Interviewer: What surface does the binder cover?

Designer: A patch of helix, strand and loop on a DUF2591 family protein from the Klebsiella/Raoultella group. It is rich in aromatic side chains, with polar and charged residues alongside.

Interviewer: The target sequence is: MTIYDLSEFDINKRLANLLGLEVQEIDNTRSTGMTAWYHHHFPHTVWVTDRETPWRQFCATRTWEDIGPTITRLQISLSPESHDGREGTENSERWMANVYYSGGEEFTTQYVERPELAASLAALIALSGTEFIK

The starting binder, a nanobody, is: QVQLVESGGGLVQPGGSLRLSCVDSRSTFSSNYMNWYRQAPGKERELVAALAFLDITAYADSVKGRFTISRDNAKNTVYLQMRDLKPEDTAVYYCNLLEPPTGDDSPWGQGTQVTVSS

Predicted structure:
């Protein structure tokens, strides 16, 4: 299994645990009331606390608030997908991330659809080591 | 414990506007679900608008295009901007906070009365 086989839910759950947060998973497909509309956007969500703050939704794959401290701690680099600027090419919204970890090992992600996602995948590898096929 | 206070209601003519405020006195106001409800006399409380993660919003069909929910995290305040008000919008309006992992809702406050009449 590679890290690219993981859903965003799985990535966020694993990162929250690796960061030492207290984690609960919410299956919004079974929610009632106003939270039921959430399943169109987020069928499963990860919620966290550090015991000093109320529960909050955690989404490192989509928010700088959740991945930014880890980018800084692990010194993750982010690069947009290059294009040659010629006619017929458009600015890519795809990004890759690079991280050095564990005594100088290097990992570079594939290009993915958001920089937060790229950084989250790099962080997952750096924090979990050899659990995944890169 | 969460302390939510609604304000900004009043008497307004049809077609008028009001902005309701919901203030959370805690300093940790953040990504929780914040909802506006209303209850007209003799009716059940109904959801009017919701604001959730990534500022995703939802509205009751009866208010789409006329009401806008928003937040100001620096002031721990959620707003409901109401435009083109109609007599059927007359109700007491309440805000509420949901925290799905605990299953706890905030207690209901006294709400703020909105009355739309000519």
């Amino acid at each position: 299994m590679t890290i690219y086989d993981l859903s965003e839910f799985d990535i966020n759950k694993r990162l929250a645990n690796l960061l030492g947060l207290e984690v609960q998973e919410i299956d919004n497909t079974r929610s009632t009331g106003m939270t039921a509309w959430y399943h169109h956007h987020f069928p499963h969500t990860v919620w966290v606390t550090d015991r000093e703050t109320p529960w909050r939704q955690f989404c490192a794959t989509r928010t700088w608030e959740d991945i930014g401290p880890t980018i800084t701690r692990l010194q993750i680099s982010l690069s947009p997908e290059s294009h040659d600027g010629r006619e017929g090419t458009e600015n890519s919204e795809r990004w890759m991330a690079n991280v050095y970890y564990s005594g100088g090992e290097e990992f570079t992600t594939q290009y993915v659809e958001r920089p937060e996602l790229a950084a989250s995948l790099a962080a997952l590898i750096a924090l979990s080591g050899t659990e995944f096929i890169k | 414990q969460v302390q939510l206070v609604e304000s900004g209601g009043g008497l307004v003519q049809p077609g008028g506007s009001l902005r309701l405020s919901c203030v959370d006195s805690r300093s940790t106001f953040s990504s929780n679900y914040m909802n506006w409800y209303r209850q007209a006399p003799g009716k059940e409380r109904e959801l009017v608008a919701a604001l959730a993660f990534l500022d995703i919003t939802a509205y009751a069909d009866s208010v789409k295009g006329r009401f806008t929910i928003s937040r100001d995290n620096a002031k721990n305040t959620v707003y409901l901007q109401m435009r083109d008000l109609k007599p059927e919008d007359t109700a007491v309006y309440y805000c509420n906070l949901l925290e799905p992992p605990t299953g706890d809702d905030s207690p209901w406050g006294q709400g703020t009365q909105v009355t739309v009449s000519s």

How do they fit together?

Designer: Every structure and binding change here is a computed prediction, not a measurement. Numbering runs sequentially along each chain, rather than by an antibody scheme.

In CDR1, the binder's Tyr33 rests against the target's Tyr38 and Trp47. CDR2 covers the helix bearing Trp37, Tyr38 and His41, and reaches the loop residues Phe42, Gln57 and Arg62. In CDR3, Pro100 and Pro101 lie against the target's strands around Trp47, while Glu99 hydrogen-bonds to the backbone of its Trp55. Each trial is compared with the parent sequence, the best design up to that point.

Interviewer: What does T28N/Y33R do in CDR1?

Designer: It is predicted to impair binding. The binder's Thr28 originally touches the target's Pro54, and Tyr33 meets Tyr38 and Trp47, but the variant has no reliable docked position. Trading a ring for a flexible, charged chain between aromatic neighbours may be costly, though either substitution could be responsible.

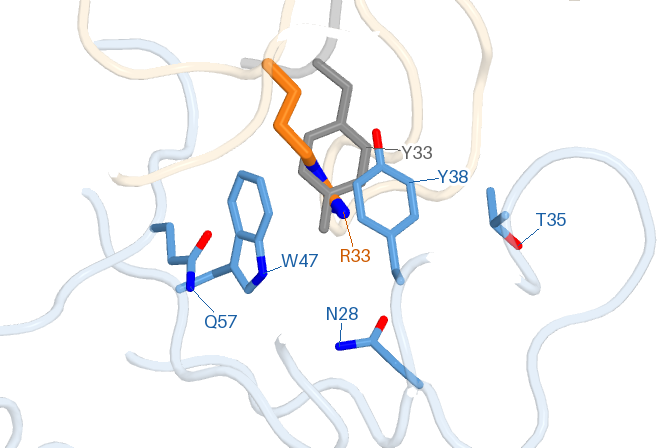
Y33R near the target's Tyr38, Trp47 and Gln57, with the old side chain gray, the new one orange and target residues blue. In every panel, a dashed line is a polar contact in that particular model; the text goes by what most predictions agree on, which may be fewer bonds.

Interviewer: And F53Y, in CDR2?

Designer: Predicted affinity is lower. The binder's Phe53 sits among the target's Phe42, Gln57, Cys59 and Thr63, and with tyrosine the complex becomes uncertain. The added hydroxyl may lack room or a hydrogen-bonding partner.

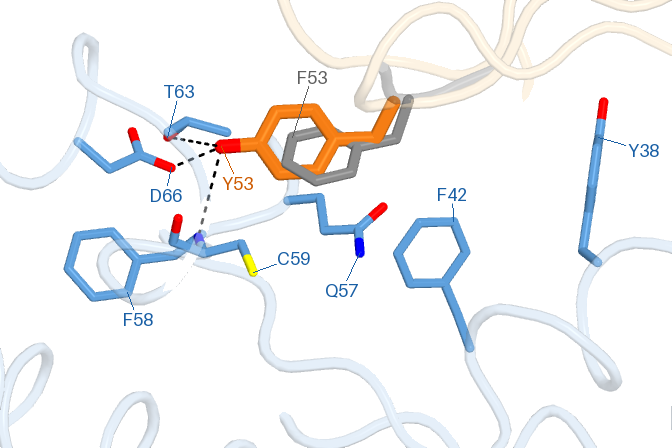
F53Y with the target's Phe42, Gln57, Cys59 and Thr63.

Interviewer: Back in CDR1, how does S31T fare?

Designer: It is predicted to weaken binding. The binder's Ser31 only grazes the target's Arg56 and Gln57, yet adding a methyl group leaves no dependable pose. Such light contacts don't explain the loss.

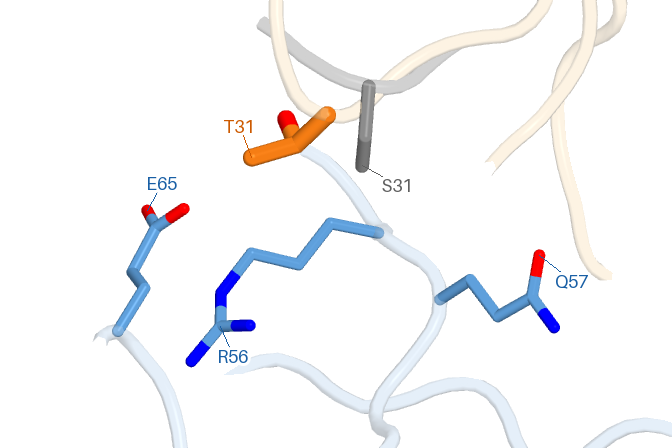
S31T beside the target's Arg56, Gln57 and Glu65.

Interviewer: What about S31E?

Designer: Here too, predicted affinity falls. Glutamate could in principle pair with the target's Arg56, but the binder cannot be placed with confidence. Repulsion from the target's nearby Glu65 and Asp66 is possible, although that would not account for the threonine result.

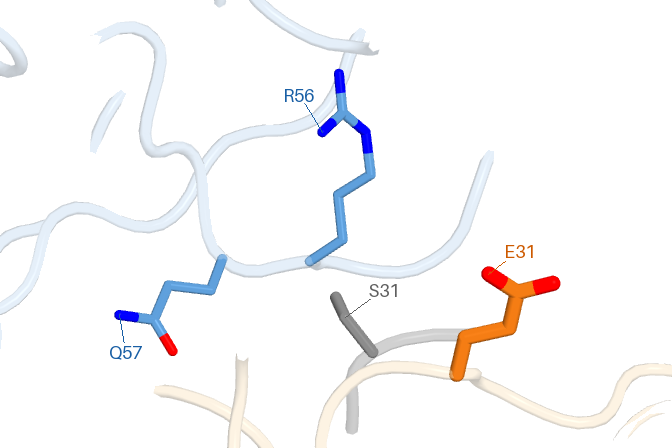
S31E near the target's Arg56 and Gln57.

Interviewer: What happens with E99I in CDR3?

Designer: Predicted binding is essentially unchanged, so the parent sequence stays. Isoleucine gives up glutamate's packing and backbone hydrogen bond with the target's Trp55, and only skims it. Elsewhere, the binder's Ala52 gains the target's Phe42 while Thr28 loses Pro54. That hydrogen bond seems dispensable in this setting.

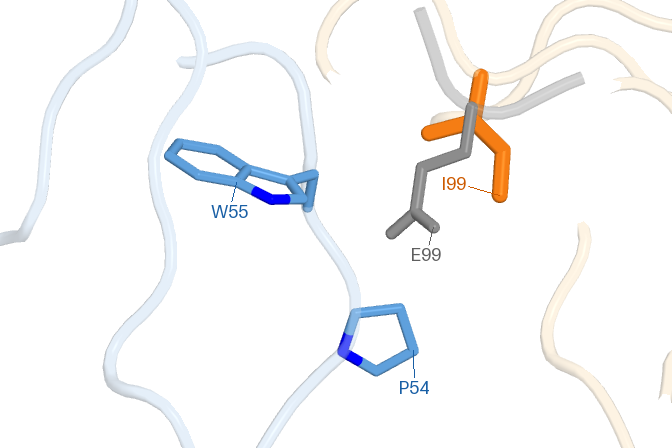
E99I next to the target's Pro54 and Trp55.

Interviewer: And S31W/L98V, spanning CDR1 and CDR3?

Designer: Predicted affinity holds about level. The binder's Trp31 lies against the target's Arg56 and Glu65, and Val98 meets Met34, whereas the old side chains scarcely touched the target. There is evidently room for a large ring at position 31, but the extra contact brings no net gain, and neither substitution is kept.

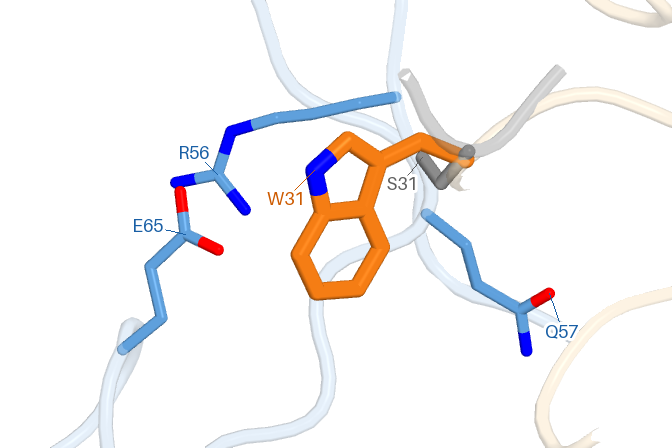
S31W with the target's Arg56, Gln57 and Glu65.

Interviewer: How does N35F, at the end of CDR1, turn out?

Designer: The substitution is predicted to impair binding. The binder's small, polar Asn35 brushes the target's Met34, and with phenylalanine no convincing complex emerges. A bulky ring may fit poorly at the base of the loop.

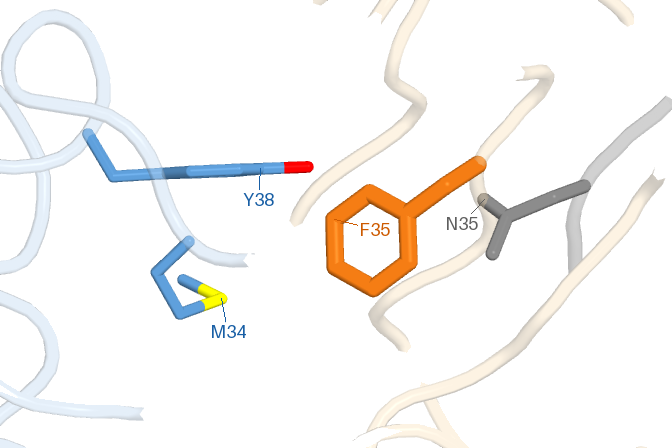
N35F near the target's Met34 and Tyr38.

Interviewer: What does T102K do in CDR3?

Designer: It makes little difference to predicted binding. Lysine's long chain lies along the target's Trp55, which threonine hardly reached. The target's Pro54 also gains contact with the binder's Glu99 and loses it with Thr28. These look like even trades, and the parent sequence stands.

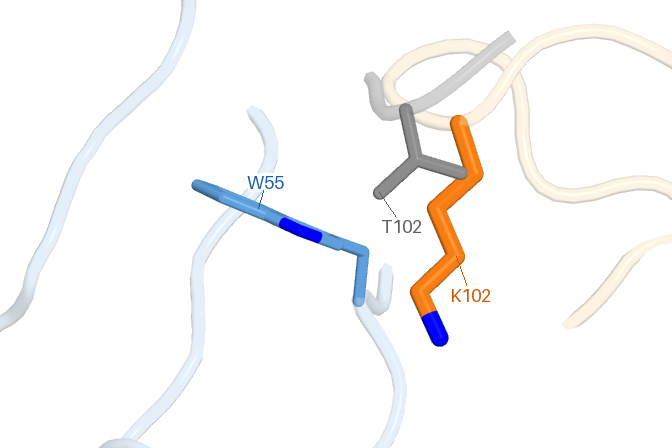
T102K beside the target's Trp55.

Interviewer: And S31R/N32S in CDR1?

Designer: Predicted affinity is about the same. The binder's Arg31 forms salt bridges with the target's Glu65 and Asp66 and hydrogen-bonds to the Gln57 backbone, but it also presses against the like-charged Arg56. Ser32 loses asparagine's faint contact with the target's Trp47 and Trp55, while the binder's Phe53 leaves Phe42 and Glu99 leaves Trp55. The attractions may be offset by repulsion and lost packing. The pair is not kept.

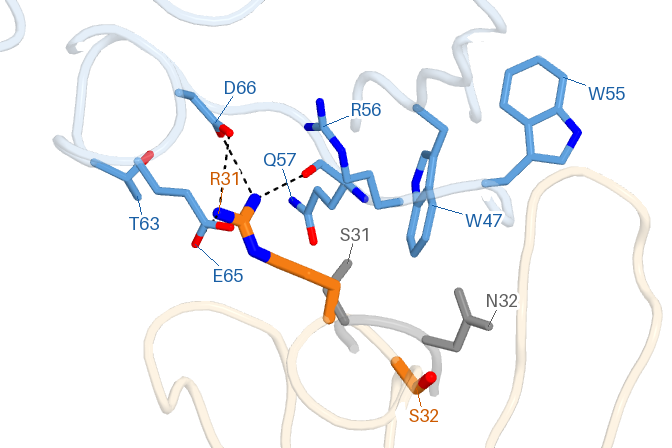
S31R/N32S among the target's Trp55, Arg56, Gln57, Glu65 and Asp66.

Interviewer: What comes of A58K in CDR2?

Designer: No real change in predicted binding. Lysine contacts the target's Trp37, as alanine does, and the binder's Asn32 settles against Trp47. The longer chain finds no new partner of its own, so the starting design remains the parent sequence.

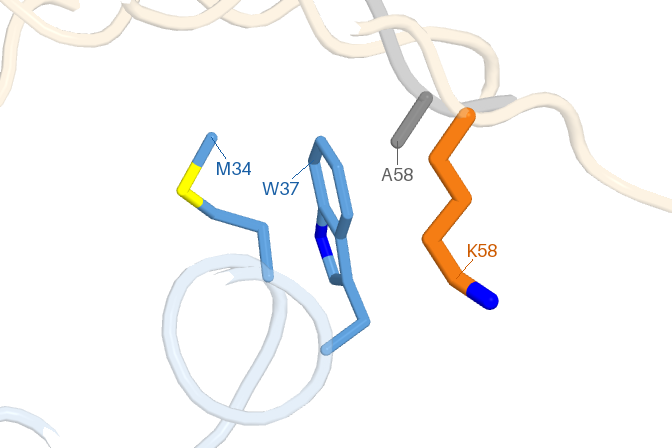
A58K near the target's Met34 and Trp37.

Interviewer: What about L98E/E99N in CDR3?

Designer: This pair is predicted to improve binding, and it becomes the parent sequence. The binder's Asn99 retains the hydrogen bond to the target's Trp55 backbone, without glutamate's packing. Position 98 goes from brushing the target's Thr35 to brushing its Ser31, Gly33 and Met34. The binder's Pro101 exchanges Gln24 for Ile26, while Ala50 loses Trp37 and Ile56 loses His41. These contacts don't readily explain the gain, and neither substitution can take the credit alone.

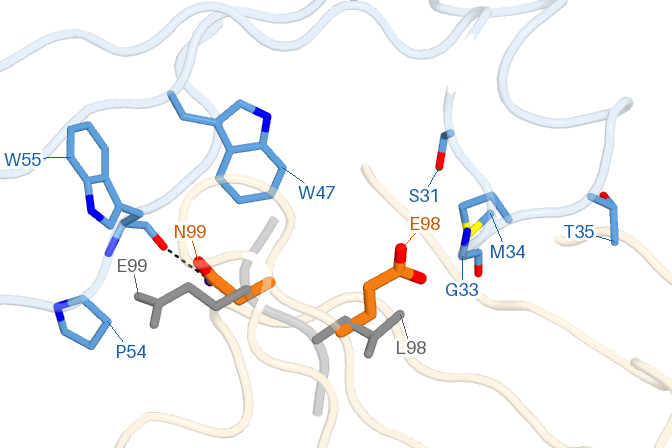
L98E/E99N with the target's Gly33, Met34, Thr35 and Trp55.

Interviewer: On that background, what does A58F do?

Designer: Predicted affinity is higher, and the substitution joins the parent sequence. Alanine reached only the target's Trp37, whereas phenylalanine nestles among Trp37, Tyr38, His41 and Phe42. A flat, nonpolar ring plausibly suits this aromatic cluster better than a methyl group or lysine's charged chain. The surroundings adjust too: the binder's Asn35 now hydrogen-bonds to the target's Tyr38, framework Leu47 packs against that ring, and Ala52 moves from Tyr38 to Phe42.

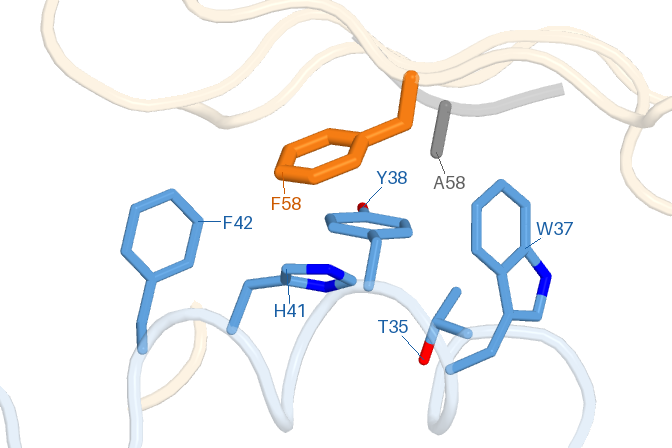
A58F among the target's Trp37, Tyr38, His41 and Phe42.

Interviewer: And A50M, also in CDR2?

Designer: Predicted affinity is much lower. In the parent sequence, the binder's Ala50 lies against the target's Tyr38, but methionine makes no lasting contact. The binder's Asn35 loses its hydrogen bond to Tyr38, and framework Tyr37 and Leu47 lose the target's Met34 and Thr35, respectively. A small side chain probably leaves the room that Tyr38 needs.

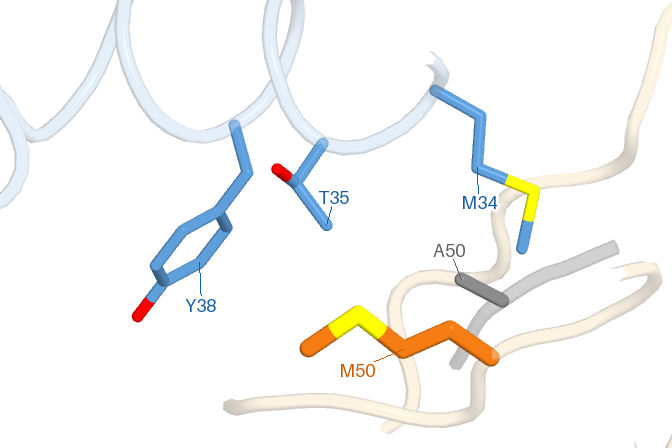
A50M near the target's Met34, Thr35 and Tyr38.

Interviewer: How does Y33F/P101I, in CDR1 and CDR3, compare?

Designer: It is predicted to impair binding severely. The binder's Tyr33 in the parent sequence hydrogen-bonds to the target's Gln57. Phenylalanine lacks that hydroxyl and leaves Trp47 for Met34 and Thr35, while staying on Tyr38. Ile101 adds the target's Gln24 and Ile26 to proline's contacts, but the binder shifts and its Asn35 loses the bond to Tyr38. The missing hydroxyl, the loss of proline's rigidity, or both could be the cause.

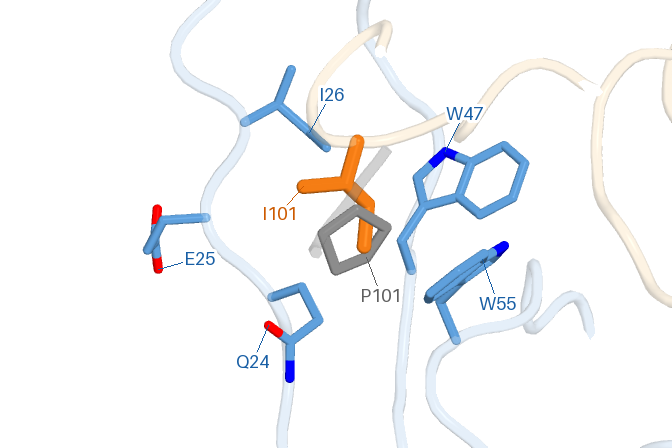
P101I against the target's Gln24, Ile26, Trp47 and Trp55.

Interviewer: What is the result of N35F/E98K, in the same loops?

Designer: Predicted binding weakens. In the current parent sequence, the binder's Glu98 hydrogen-bonds to the target's Tyr38 and His39, and Asn35 also bonds to Tyr38. Phe35 has no stable contact, Lys98 merely grazes Thr35, and the binder's Leu47 loses Thr35, Trp37 and Tyr38. Dismantling this polar network is a likely cause. Since N35F was already unfavourable alone on the starting design, the charge reversal's share is unclear.

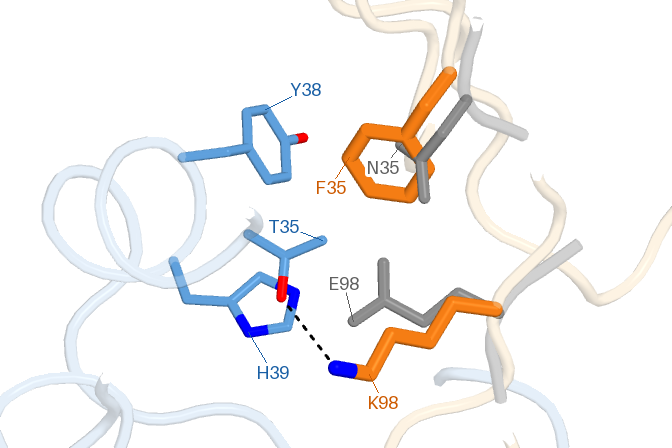
N35F/E98K with the target's Thr35, Tyr38 and His39.

Interviewer: And F58Y in CDR2?

Designer: The substitution is predicted to impair binding. Of phenylalanine's partners on the target, tyrosine keeps only Trp37. The binder's Ile56 picks up His41, but Asn35 loses its bond to Tyr38 and Leu47 loses Thr35 and Trp37. The hydroxyl may stop the ring from seating in the aromatic cluster.

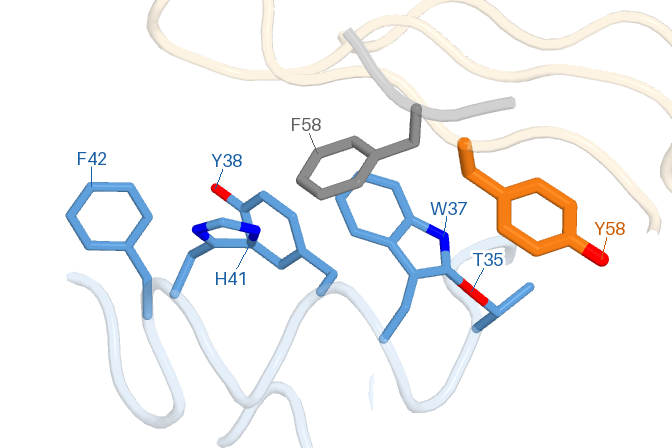
F58Y beside the target's Trp37, Tyr38, His41 and Phe42.

Interviewer: What does S31A/F58N do, across CDR1 and CDR2?

Designer: Predicted affinity drops. The binder's Ala31 packs against the target's Arg56, which serine only skimmed, while Asn58 retains just Trp37. The pose moves: the binder's Ala50, Phe53 and Ile56 gain contacts, but Asn35 and Leu47 lose their links to Tyr38. Losing the ring is a plausible cause, consistent with the other variants at position 58, though S31A may contribute.

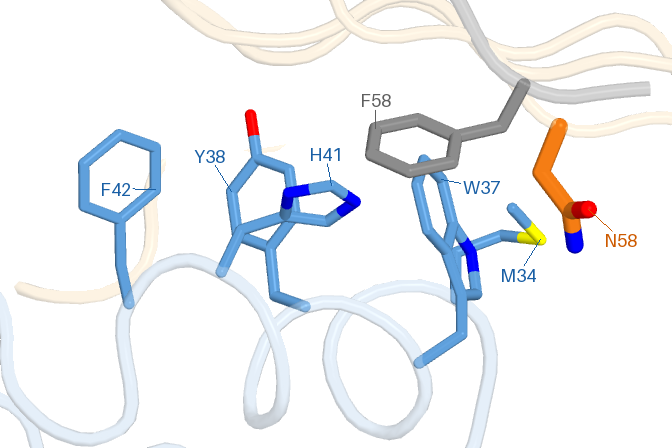
F58N near the target's Trp37, Tyr38, His41 and Phe42.

Interviewer: Which design comes out best overall?

Designer: The one carrying A58F/L98E/E99N. Its predicted binding is far better than that of the starting design, although the modelled interface is only moderately confident.

Its sequence is: QVQLVESGGGLVQPGGSLRLSCVDSRSTFSSNYMNWYRQAPGKERELVAALAFLDITFYADSVKGRFTISRDNAKNTVYLQMRDLKPEDTAVYYCNLENPPTGDDSPWGQGTQVTVSS

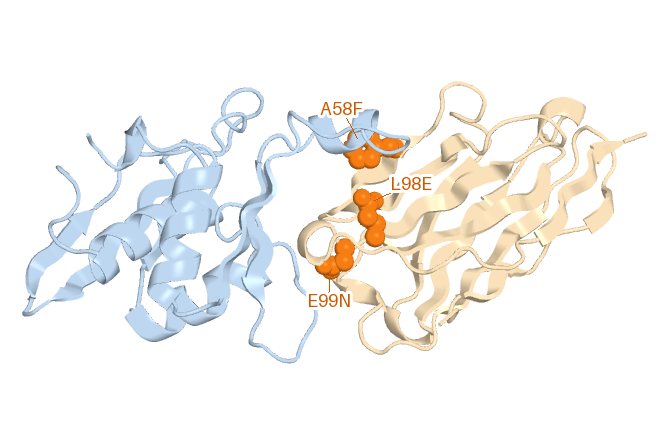
The final complex, with the target pale blue, the binder pale orange and the side chains of A58F/L98E/E99N as orange spheres.

Interviewer: So what does this target want from a binder?

Designer: The predictions favor close packing around its aromatic residues, supported by well-placed hydrogen bonds. At binder position 58, they prefer phenylalanine against the target's Trp37, Tyr38, His41 and Phe42. The target's Tyr38 appears central, with the binder's small Ala50 and nonpolar Leu47 against it, and polar Asn35 and Glu98 bonding to it.

Beyond that helix, the favored design keeps Tyr33 on the target's Trp47 and Gln57, Phe53 on Gln57 and Cys59, and Asn99 on the Trp55 backbone, with Pro100 and Pro101 against Trp47. Support for Tyr33, Glu98, Asn99 and Pro101 comes from paired substitutions, so their individual importance is less certain.

The predictions argue against an added hydroxyl at binder position 53 or 58, bulk at 35 or 50, and threonine or glutamate at 31. Extra contacts at 31 and 102 bring no predicted gain, so the priority is to preserve the fit around the target's Tyr38.